# Substitutions in a minibinder against bacterial peptide deformylase

A cysteine that helps hold the catalytic metal marks this site on bacterial peptide deformylase, the target of a 69-residue minibinder. Every structure and every verdict on binding here was computed, not measured.

Target sequence: MIYPIVAYGNPILKKEAEEIHEGEEVQNLIEDMFSTMDHASGVGLAAPQINKGIRLFVIDSTLMLDEQDEEKGIRRAFINPIILDEYGDHFGFEEGCLSIPDVRAEIIRPEKLTIEYFDENWNLKEEEFTGMTARVIQHEYDHLEGILFVDYLKGLKKRLVQSKLIDVSKGKVSTDYRMIYPLK

Starting binder: RRVLTIEELRKMSDEELLKLLRKVSFFYYPPKPGEVEFPPNLNSNGKKILKVLEERGYEVLSSEEAEKR

In silico complex, binder last:
């Protein structure tokens, strides 16, 4: 199933997501989230973006890494994730979001993190990720905390995107995937 | 899956190439006919995709150039 993507301005994107009860059947939802992400040509998708206020996201970083990167890209689901630590050098990268089409901005984030999470079979994992895989994880994790990448913009940078953000919330965008816009 | 070859990419349609470009870089721009934006910090997979699109006559723009259009 391909879910419509929840657009900027919807309240669910600003709420803290709830944990999923351990052992709950989520494998069909995870499959649908991967299909929804792939249909929209995204590298990550968090459950709040499909109007589900639960602590679940999926990522696919397999194409974002160069041959020189030590860490391989991954295609994985993260259930009830907790970032335990973030460290290493900070670096800027231009981010976008399926919920905020036509908007991009450079966001500075740490290069490394350690994260605890359950995989799709409810196996507990604790792993370090680096580089672009860590970047995608941080972006999707923020969705579970009610944080959008544009929330990091300040001053002039925030003003430069403000009119585009308003347009998105009003549905004044063109996408090749279905979106749900906020009610007035 | 990690490394894309030029030979592989030349077999893909323009639509497929533009979708792949969005996947490699958080590049969520809607497509414009004949143009594509070159985001900063594009990896080697992204650079290969842009190269094939340029071969097909796409105008490759910086973010600044795209904004002026």
């Amino acid at each position: 199933m391909i879910y419509p993507i929840v657009a900027y301005g919807n309240p669910i994107l600003k709420k803290e997501a709830e944990e999923i009860h351990e052992g709950e059947e989520v494998q069909n939802l995870i499959e649908d989230m991967f299909s929804t992400m792939d249909h929209a040509s995204g590298v990550g998708l968090a459950a709040p973006q499909i109007n589900k206020g639960i602590r679940l996201f999926v990522i696919d970083s397999t194409l974002m890494l160069d041959e020189q990167d030590e860490e391989k890209g991954i295609r994985r689901a993260f259930i009830n994730p907790i970032i335990l630590d973030e460290y290493g050098d900070h670096f800027g990268f231009e981010e976008g979001c399926l919920s905020i089409p036509d908007v991009r901005a450079e966001i500075i984030r740490p290069e490394k993190l350690t994260i605890e999470y359950f995989d799709e079979n409810w196996n507990l994992k604790e792993e370090e990720f680096t580089g672009m895989t860590a970047r995608v994880i941080q972006h999707e994790y923020d969705h579970l905390e009610g944080i959008l990448f544009v929330d990091y913009l300040k001053g002039l940078k925030k003003r430069l995107v403000q009119s585009k953000l308003i347009d998105v919330s009003k549905g004044k965008v063109s996408t090749d995937y279905r979106m749900i816009y906020p009610l007035k | 899956r990690r490394v894309l070859t030029i030979e592989e990419l030349r077999k893909m349609s323009d639509e497929e190439l533009l979708k792949l470009l969005r996947k490699v870089s958080f590049f969520y721009y809607p497509p414009k006919p004949g143009e594509v934006e070159f985001p900063p910090n594009l990896n080697s997979n992204g650079k290969k995709i842009l190269k094939v699109l340029e071969e097909r006559g796409y105008e490759v723009l910086s973010s600044e150039e795209a904004e002026k259009r």

In the starting model, a binder loop laid Y28 against that cysteine, target C97, and placed F26 in a neighbouring pocket. Each mutant was built on the current lead, the best design up to that point, and compared with it. All substitutions were in the binder.

## 1. R2H/F26H/Y28S/N43F

Binder F26 sat among target V43, M64, F93, E95, M132, R135, V136 and H139, while Y28 lay against target G42, G96, C97 and L98. Binder N43 hydrogen-bonded to the backbone of target L63 and M64, and R2 grazed target T62 and L63.

The mutant underperformed the starting design in silico and could not be placed reliably. Losing two large hydrophobic rings was a plausible cause, although the four substitutions could not be separated.

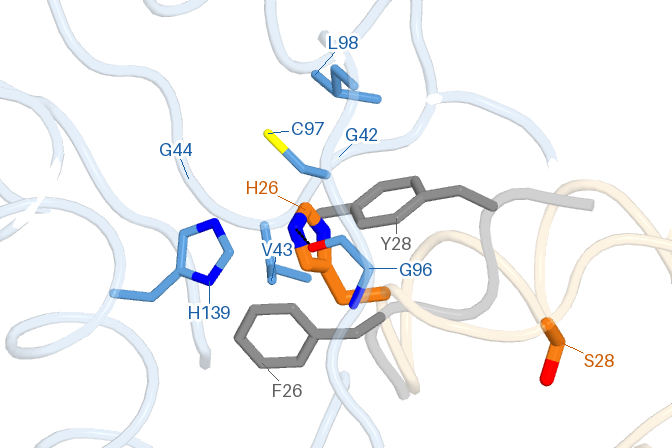
F26H and Y28S near target V43, C97 and H139, with old side chains in gray, new ones in orange and target residues in blue. Only one of the repeated predictions is pictured each time, with dashes for its possible hydrogen bonds; some don't hold up in repeat predictions, and the text doesn't count them.

## 2. R22D

R22, in the binder's second helix, formed a salt bridge with target D176 and both touched and hydrogen-bonded to target S41.

This single substitution underperformed in silico, leaving no dependable model of the complex. Aspartate probably replaced attraction to target D176 with repulsion, and it had much less reach toward target S41.

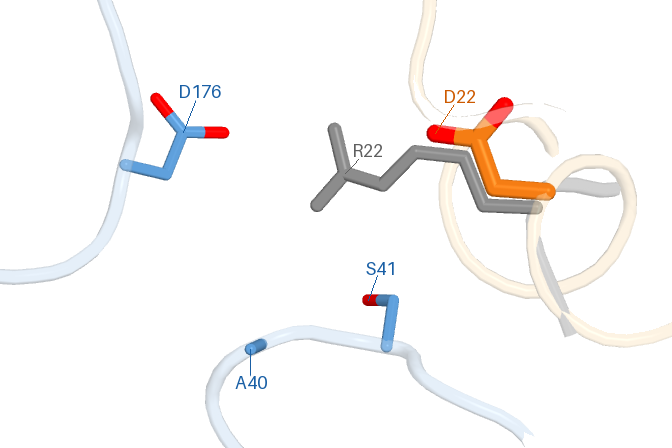
R22D beside target A40, S41 and D176.

## 3. R1E/L20G/E37F/S63P

Binder E37, on the first strand, made a salt bridge with target R104, and binder S63, in the fourth helix, hydrogen-bonded to the same arginine. R1 and L20 only brushed target T62 and L63, respectively.

In silico, the combination underperformed, and its position on the target was uncertain. Both partners of target R104 had changed, but glycine and proline also tend to destabilize helices, so the fold itself may have suffered.

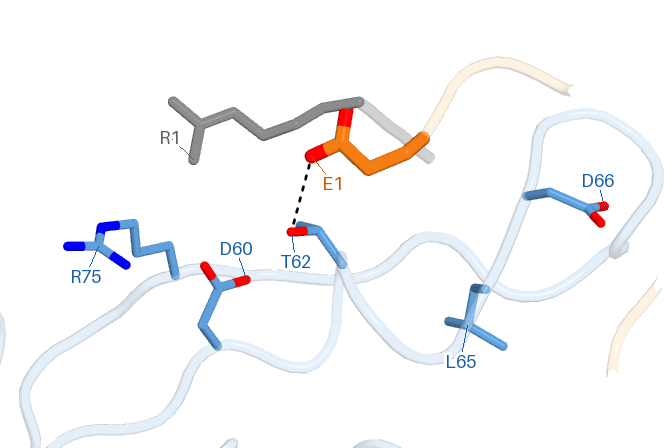
R1E with target D60, T62, D66 and R75.

## 4. R22E/V24W/F26V/S63Q

Binder R22 paired with target D176, V24 rested on target L63, F26 occupied the pocket, and S63 bonded to target R104.

The result underperformed the current lead in silico. No convincing binding geometry emerged. The charge reversal resembled that of mutant 2, and valine probably left much of the pocket empty, but neither effect was isolated.

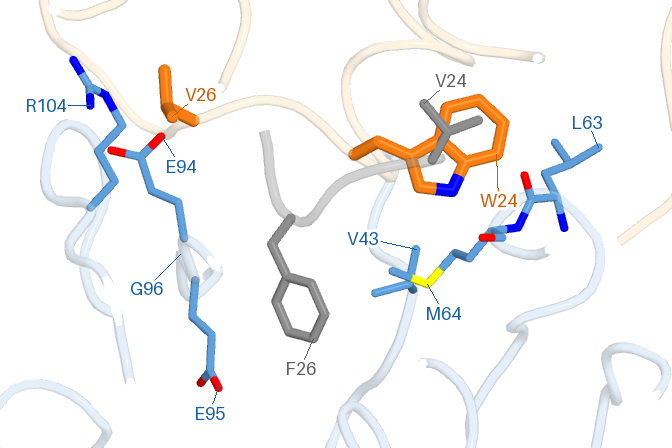
F26V and V24W laid onto the earlier design's pose, near target V43, L63, M64 and G96.

## 5. F26W/E37V/S63Y/E67D

Binder F26 was replaced along with E37 and S63, both partners of target R104, and with E67, which formed a salt bridge from the fourth helix to target K164.

The mutant roughly matched the current lead in silico and was not kept. W26 retained the pocket contacts and the backbone hydrogen bond to target G96. V37 made no lasting contact, but Y63 leaned on target E94 and R104, and D67 paired with that arginine. The pocket apparently accepted a larger aromatic ring, and the new contacts may have offset the lost ones.

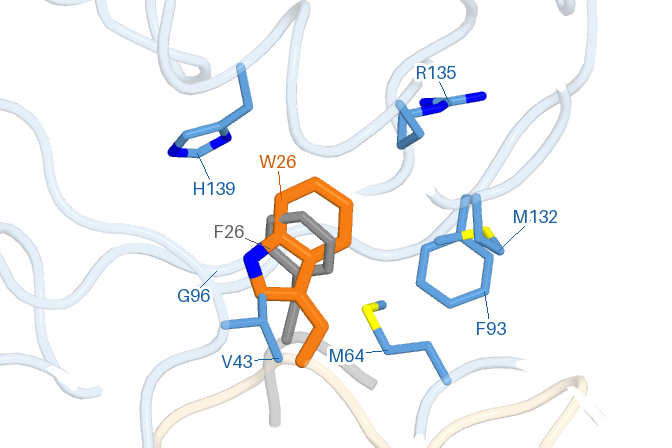
F26W among target V43, M64, F93, M132 and H139.

## 6. V3K/K23H/E37W/N41F

Binder V3 touched target E67, K23 lay against target S41, and N41 met target F93. Binder E37 supplied a salt bridge to target R104.

Together these substitutions underperformed in silico, with no trustworthy placement. Three of them introduced rings that may have crowded the interface, though the responsible change remained unknown.

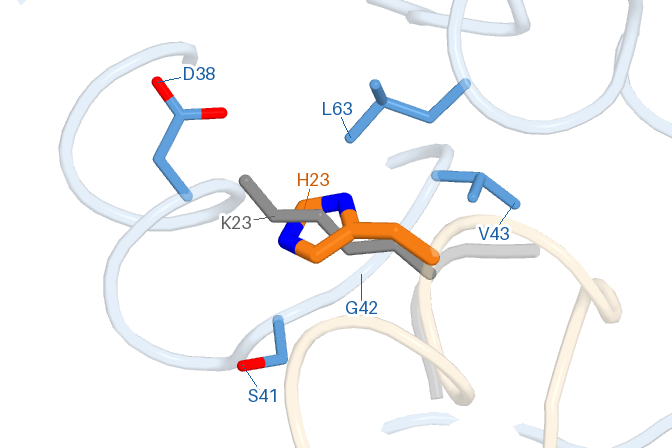
K23H near target D38, S41, G42 and L63.

## 7. R2K

R2, in the binder's N-terminal loop, made only glancing contact with target T62 and L63.

Performance in silico was essentially unchanged, so the starting design remained the current lead. K2 still skimmed target T62. Elsewhere, binder K23 gained a salt bridge to target D60 but approached the like charge of target R75. A conservative exchange at the edge of the interface seemed to matter little.

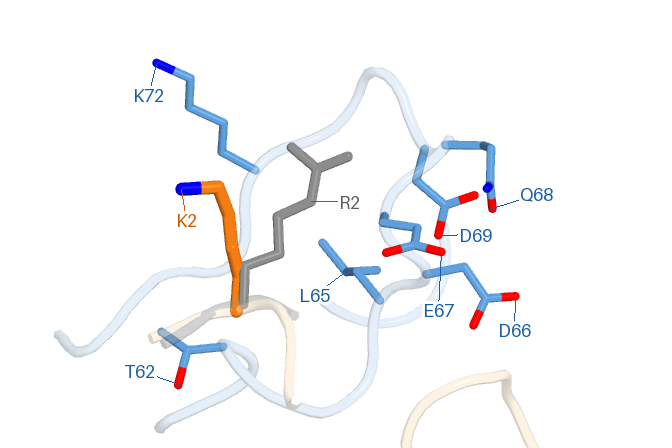
R2K alongside target T62, L65, D66 and E67.

## 8. P30H

P30, in the same binder loop as F26 and Y28, lay just within reach of target D102 and S174.

The mutant outperformed the starting design in silico and became the current lead. H30 rested against target T175, and its backbone hydrogen-bonded to target D102. Binder Y28 added hydrogen bonds to the backbones of target V43 and D102, while R22 lost its hydrogen bond to target S41 and V24 its packing against target L63. Unlike proline, histidine has a backbone NH and no ring restraining the main chain, which probably let the loop settle more closely.

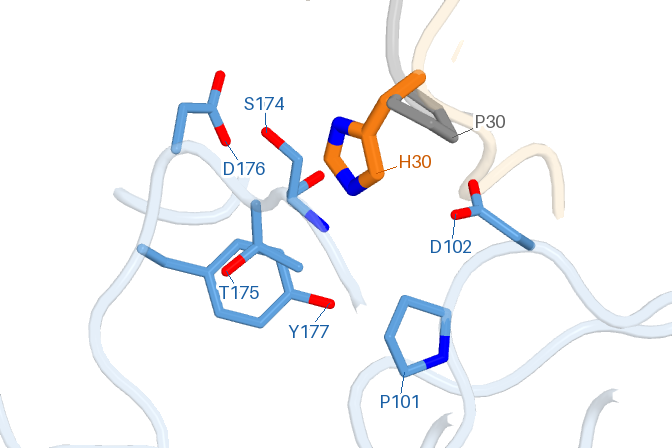
P30H with target D102, S174, T175 and D176.

## 9. N43I/S62T

In the current lead, binder loop residue N43 hydrogen-bonded to the backbone of target L63. S62, on the binder's second strand, had no consistent target partner.

This pair underperformed by a wide margin in silico and yielded no reliable complex. Isoleucine cannot make asparagine's side-chain hydrogen bonds, and its branching may have distorted the loop. N43I was therefore the likelier cause, but it was not tested alone.

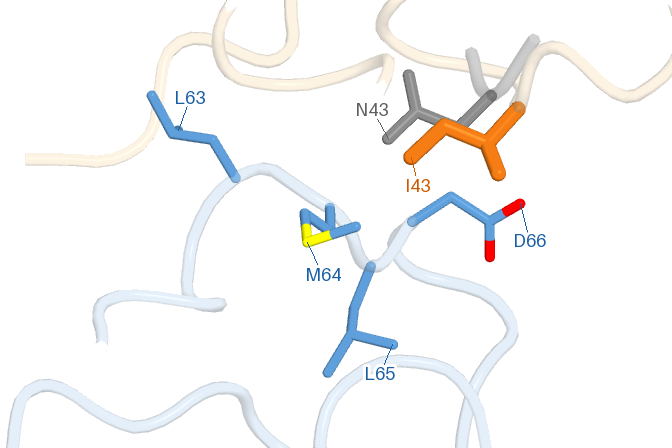
N43I beside target L63, M64, L65 and D66.

## 10. P40D

Binder P40 sat in a loop against target E94.

Aspartate there underperformed in silico. D40 held no steady contact, binder F26 stopped packing against target G96, and Y28 lost its contacts with target G42 and V43, although R22 and V24 regained their earlier interactions. Repulsion from target E94, or the loss of proline's rigidity, may have shifted the binder enough to disturb the aromatic loop.

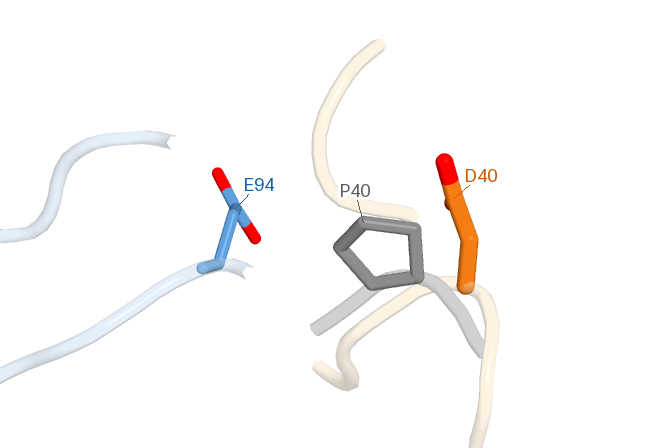
P40D and target E94.

## 11. K23R/F27Q/Y29F/S63N

Binder K23 touched target S41, and Y29 touched target D102. Binder F27 lay against target R104, to which S63 hydrogen-bonded.

The mutant outperformed the current lead in silico, and all four substitutions were carried forward. R23 formed a salt bridge with target D38, hydrogen-bonded to the backbone of target G42 and contacted target S41 and L63, despite lying near target R75. F29 spread across target D102, V103 and R104. Binder Q27 and N63 stayed on that arginine, and binder E67 gained a salt bridge to it.

The broad guanidinium group of R23 and the fuller enclosure of target R104 were both plausible contributors. Binder N43 lost its bond to target L63, suggesting that this bond alone did not explain mutant 9.

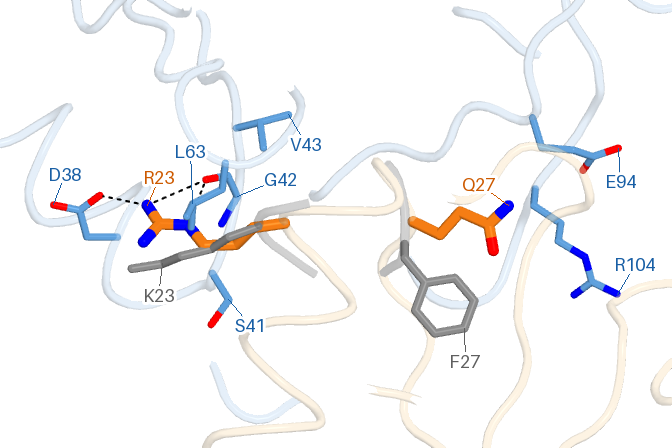
K23R and F27Q with target D38, S41, G42 and R104.

## 12. S25T/E67D

S25, at the end of the binder's second helix, lightly touched target F93 and E94. Binder E67 was now paired with target R104.

These two conservative substitutions outperformed the current lead in silico and were retained. T25 and D67 made much the same contacts as their predecessors, so the local interactions did not explain the gain. Elsewhere, binder R23 added a salt bridge to target D60, R22 bonded to the backbone of target A40, and R2 met target T62, while P40 and N63 each gave up an interaction.

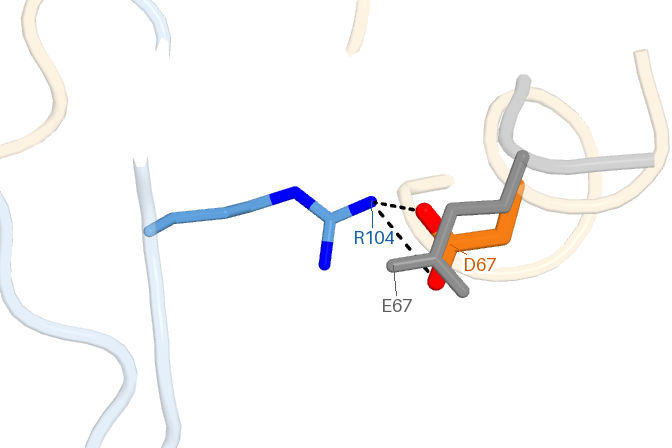
E67D next to target R104.

## 13. R1M/Y28I/P40R/N63F

Binder Y28 covered target G42, G96, C97 and L98 and hydrogen-bonded to the backbones of target V43 and D102. Binder N63 engaged target R104, P40 grazed target E94, and R1 had no stable partner.

The mutant underperformed heavily in silico, and its binding mode was unresolved. Y28I was the main suspect, since isoleucine has neither tyrosine's flat ring nor its hydroxyl, but the other three substitutions could have contributed.

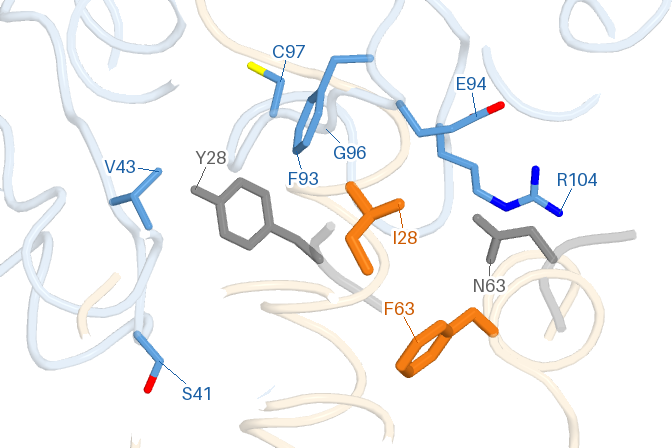
Y28I and N63F laid onto the earlier design's pose, with target V43, G96, C97 and R104.

## 14. K48R

K48, in the binder's third helix, made marginal contact with target E67.

Arginine performed on a par with lysine in silico and was not adopted. R48 formed a salt bridge with target E67 and binder P39 met target E94, but binder L4 and N43 lost contacts with target L63. These gains and losses may have cancelled.

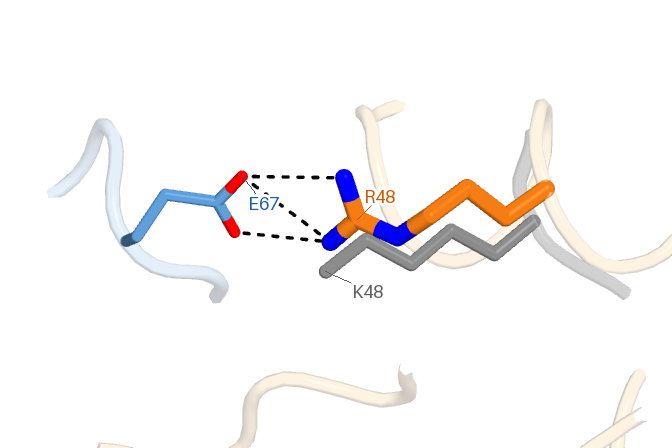
K48R beside target E67.

## 15. K48I

The same binder lysine, at the fringe of target E67, was changed to isoleucine.

In silico the mutant was about level with the current lead, which stayed in place. I48 made no persistent target contact, suggesting that the lysine's charge had contributed little.

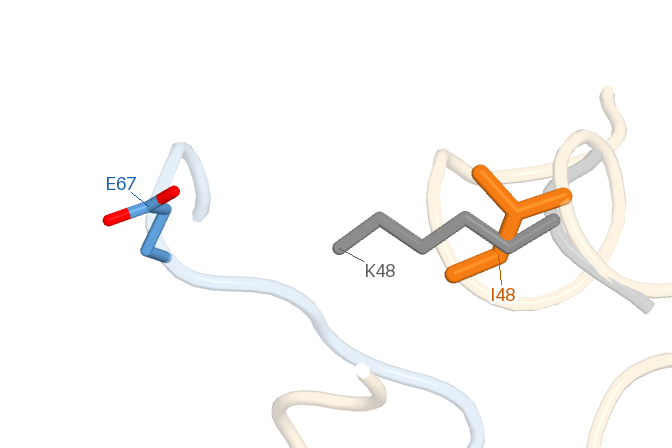
K48I beside target E67.

## 16. K32P/K48R/V60L/K68A

Binder K48 brushed target E67. The binder's K32 in a loop, V60 on the second strand and K68 in the fourth helix had no regular contact with the target.

The combination outperformed the current lead in silico and replaced it. R48 again paired with target E67, while the other three new residues stayed off the interface. Binder P39 and P40 settled against target E94, and R2, R22 and N43 each lost a contact. Because K48R alone had been neutral, the gain probably required at least one of the other substitutions, perhaps through an effect on the binder's shape or rigidity.

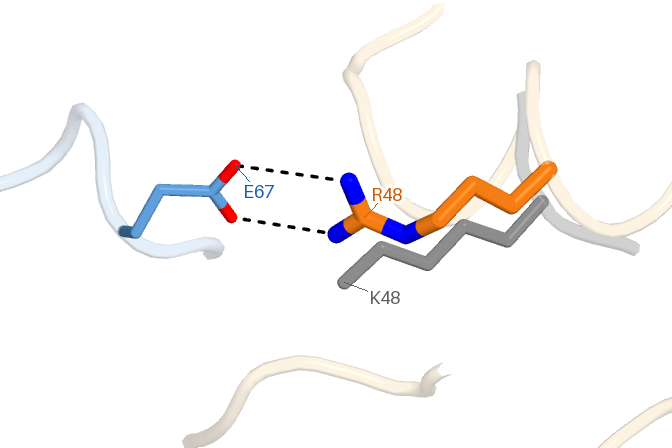
K48R with target E67.

## The best design

Mutant 16 was the best design overall and far outperformed the start in silico. It carried K23R/S25T/F27Q/Y29F/P30H/K32P/K48R/V60L/S63N/E67D/K68A, and its interface was predicted with confidence.

Final binder: RRVLTIEELRKMSDEELLKLLRRVTFQYFHPPPGEVEFPPNLNSNGKRILKVLEERGYELLSNEEADAR

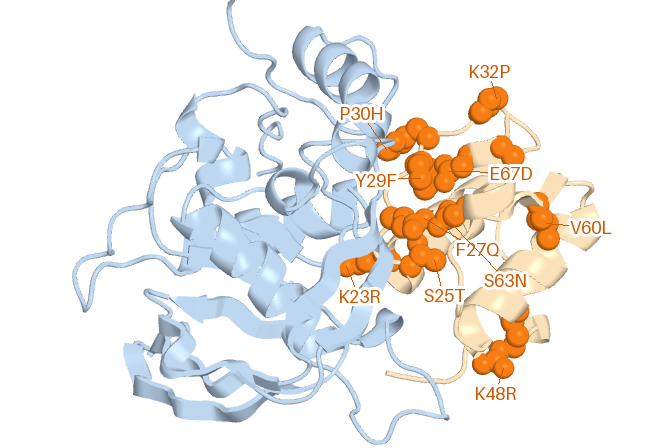
The whole final complex, with the target in pale blue, the binder in pale orange and side chains that differ from the start as orange spheres.

## What the predictions favored

The predictions favored an interface centred on binder residues 26 to 30. Position 26 suited a large aromatic, phenylalanine or tryptophan, in the pocket lined by target V43, M64, F93 and H139. Tyrosine at 28 supplied both a ring against target C97 and a hydrogen bond to the backbone of target V43. Histidine in place of proline at 30 was the only substitution shown to improve predicted binding by itself.

Around this loop, the models favored complementary charges. Binder arginines at 22 and 23 faced target D176, D38 and D60, while acidic residues at binder 37 and 67 flanked target R104, joined by binder Q27, F29 and N63. The best design also kept proline at 40 and asparagine at 43, whereas positions 2 and 48 tolerated the single substitutions tried.

The clearest things to avoid were aspartates at binder 22 or 40, each facing an acidic target residue. With less certainty, because they came in combinations, the predictions also disfavored smaller side chains at 26 or 28, hydrophobic residues at 43, and glycine or proline within the helices.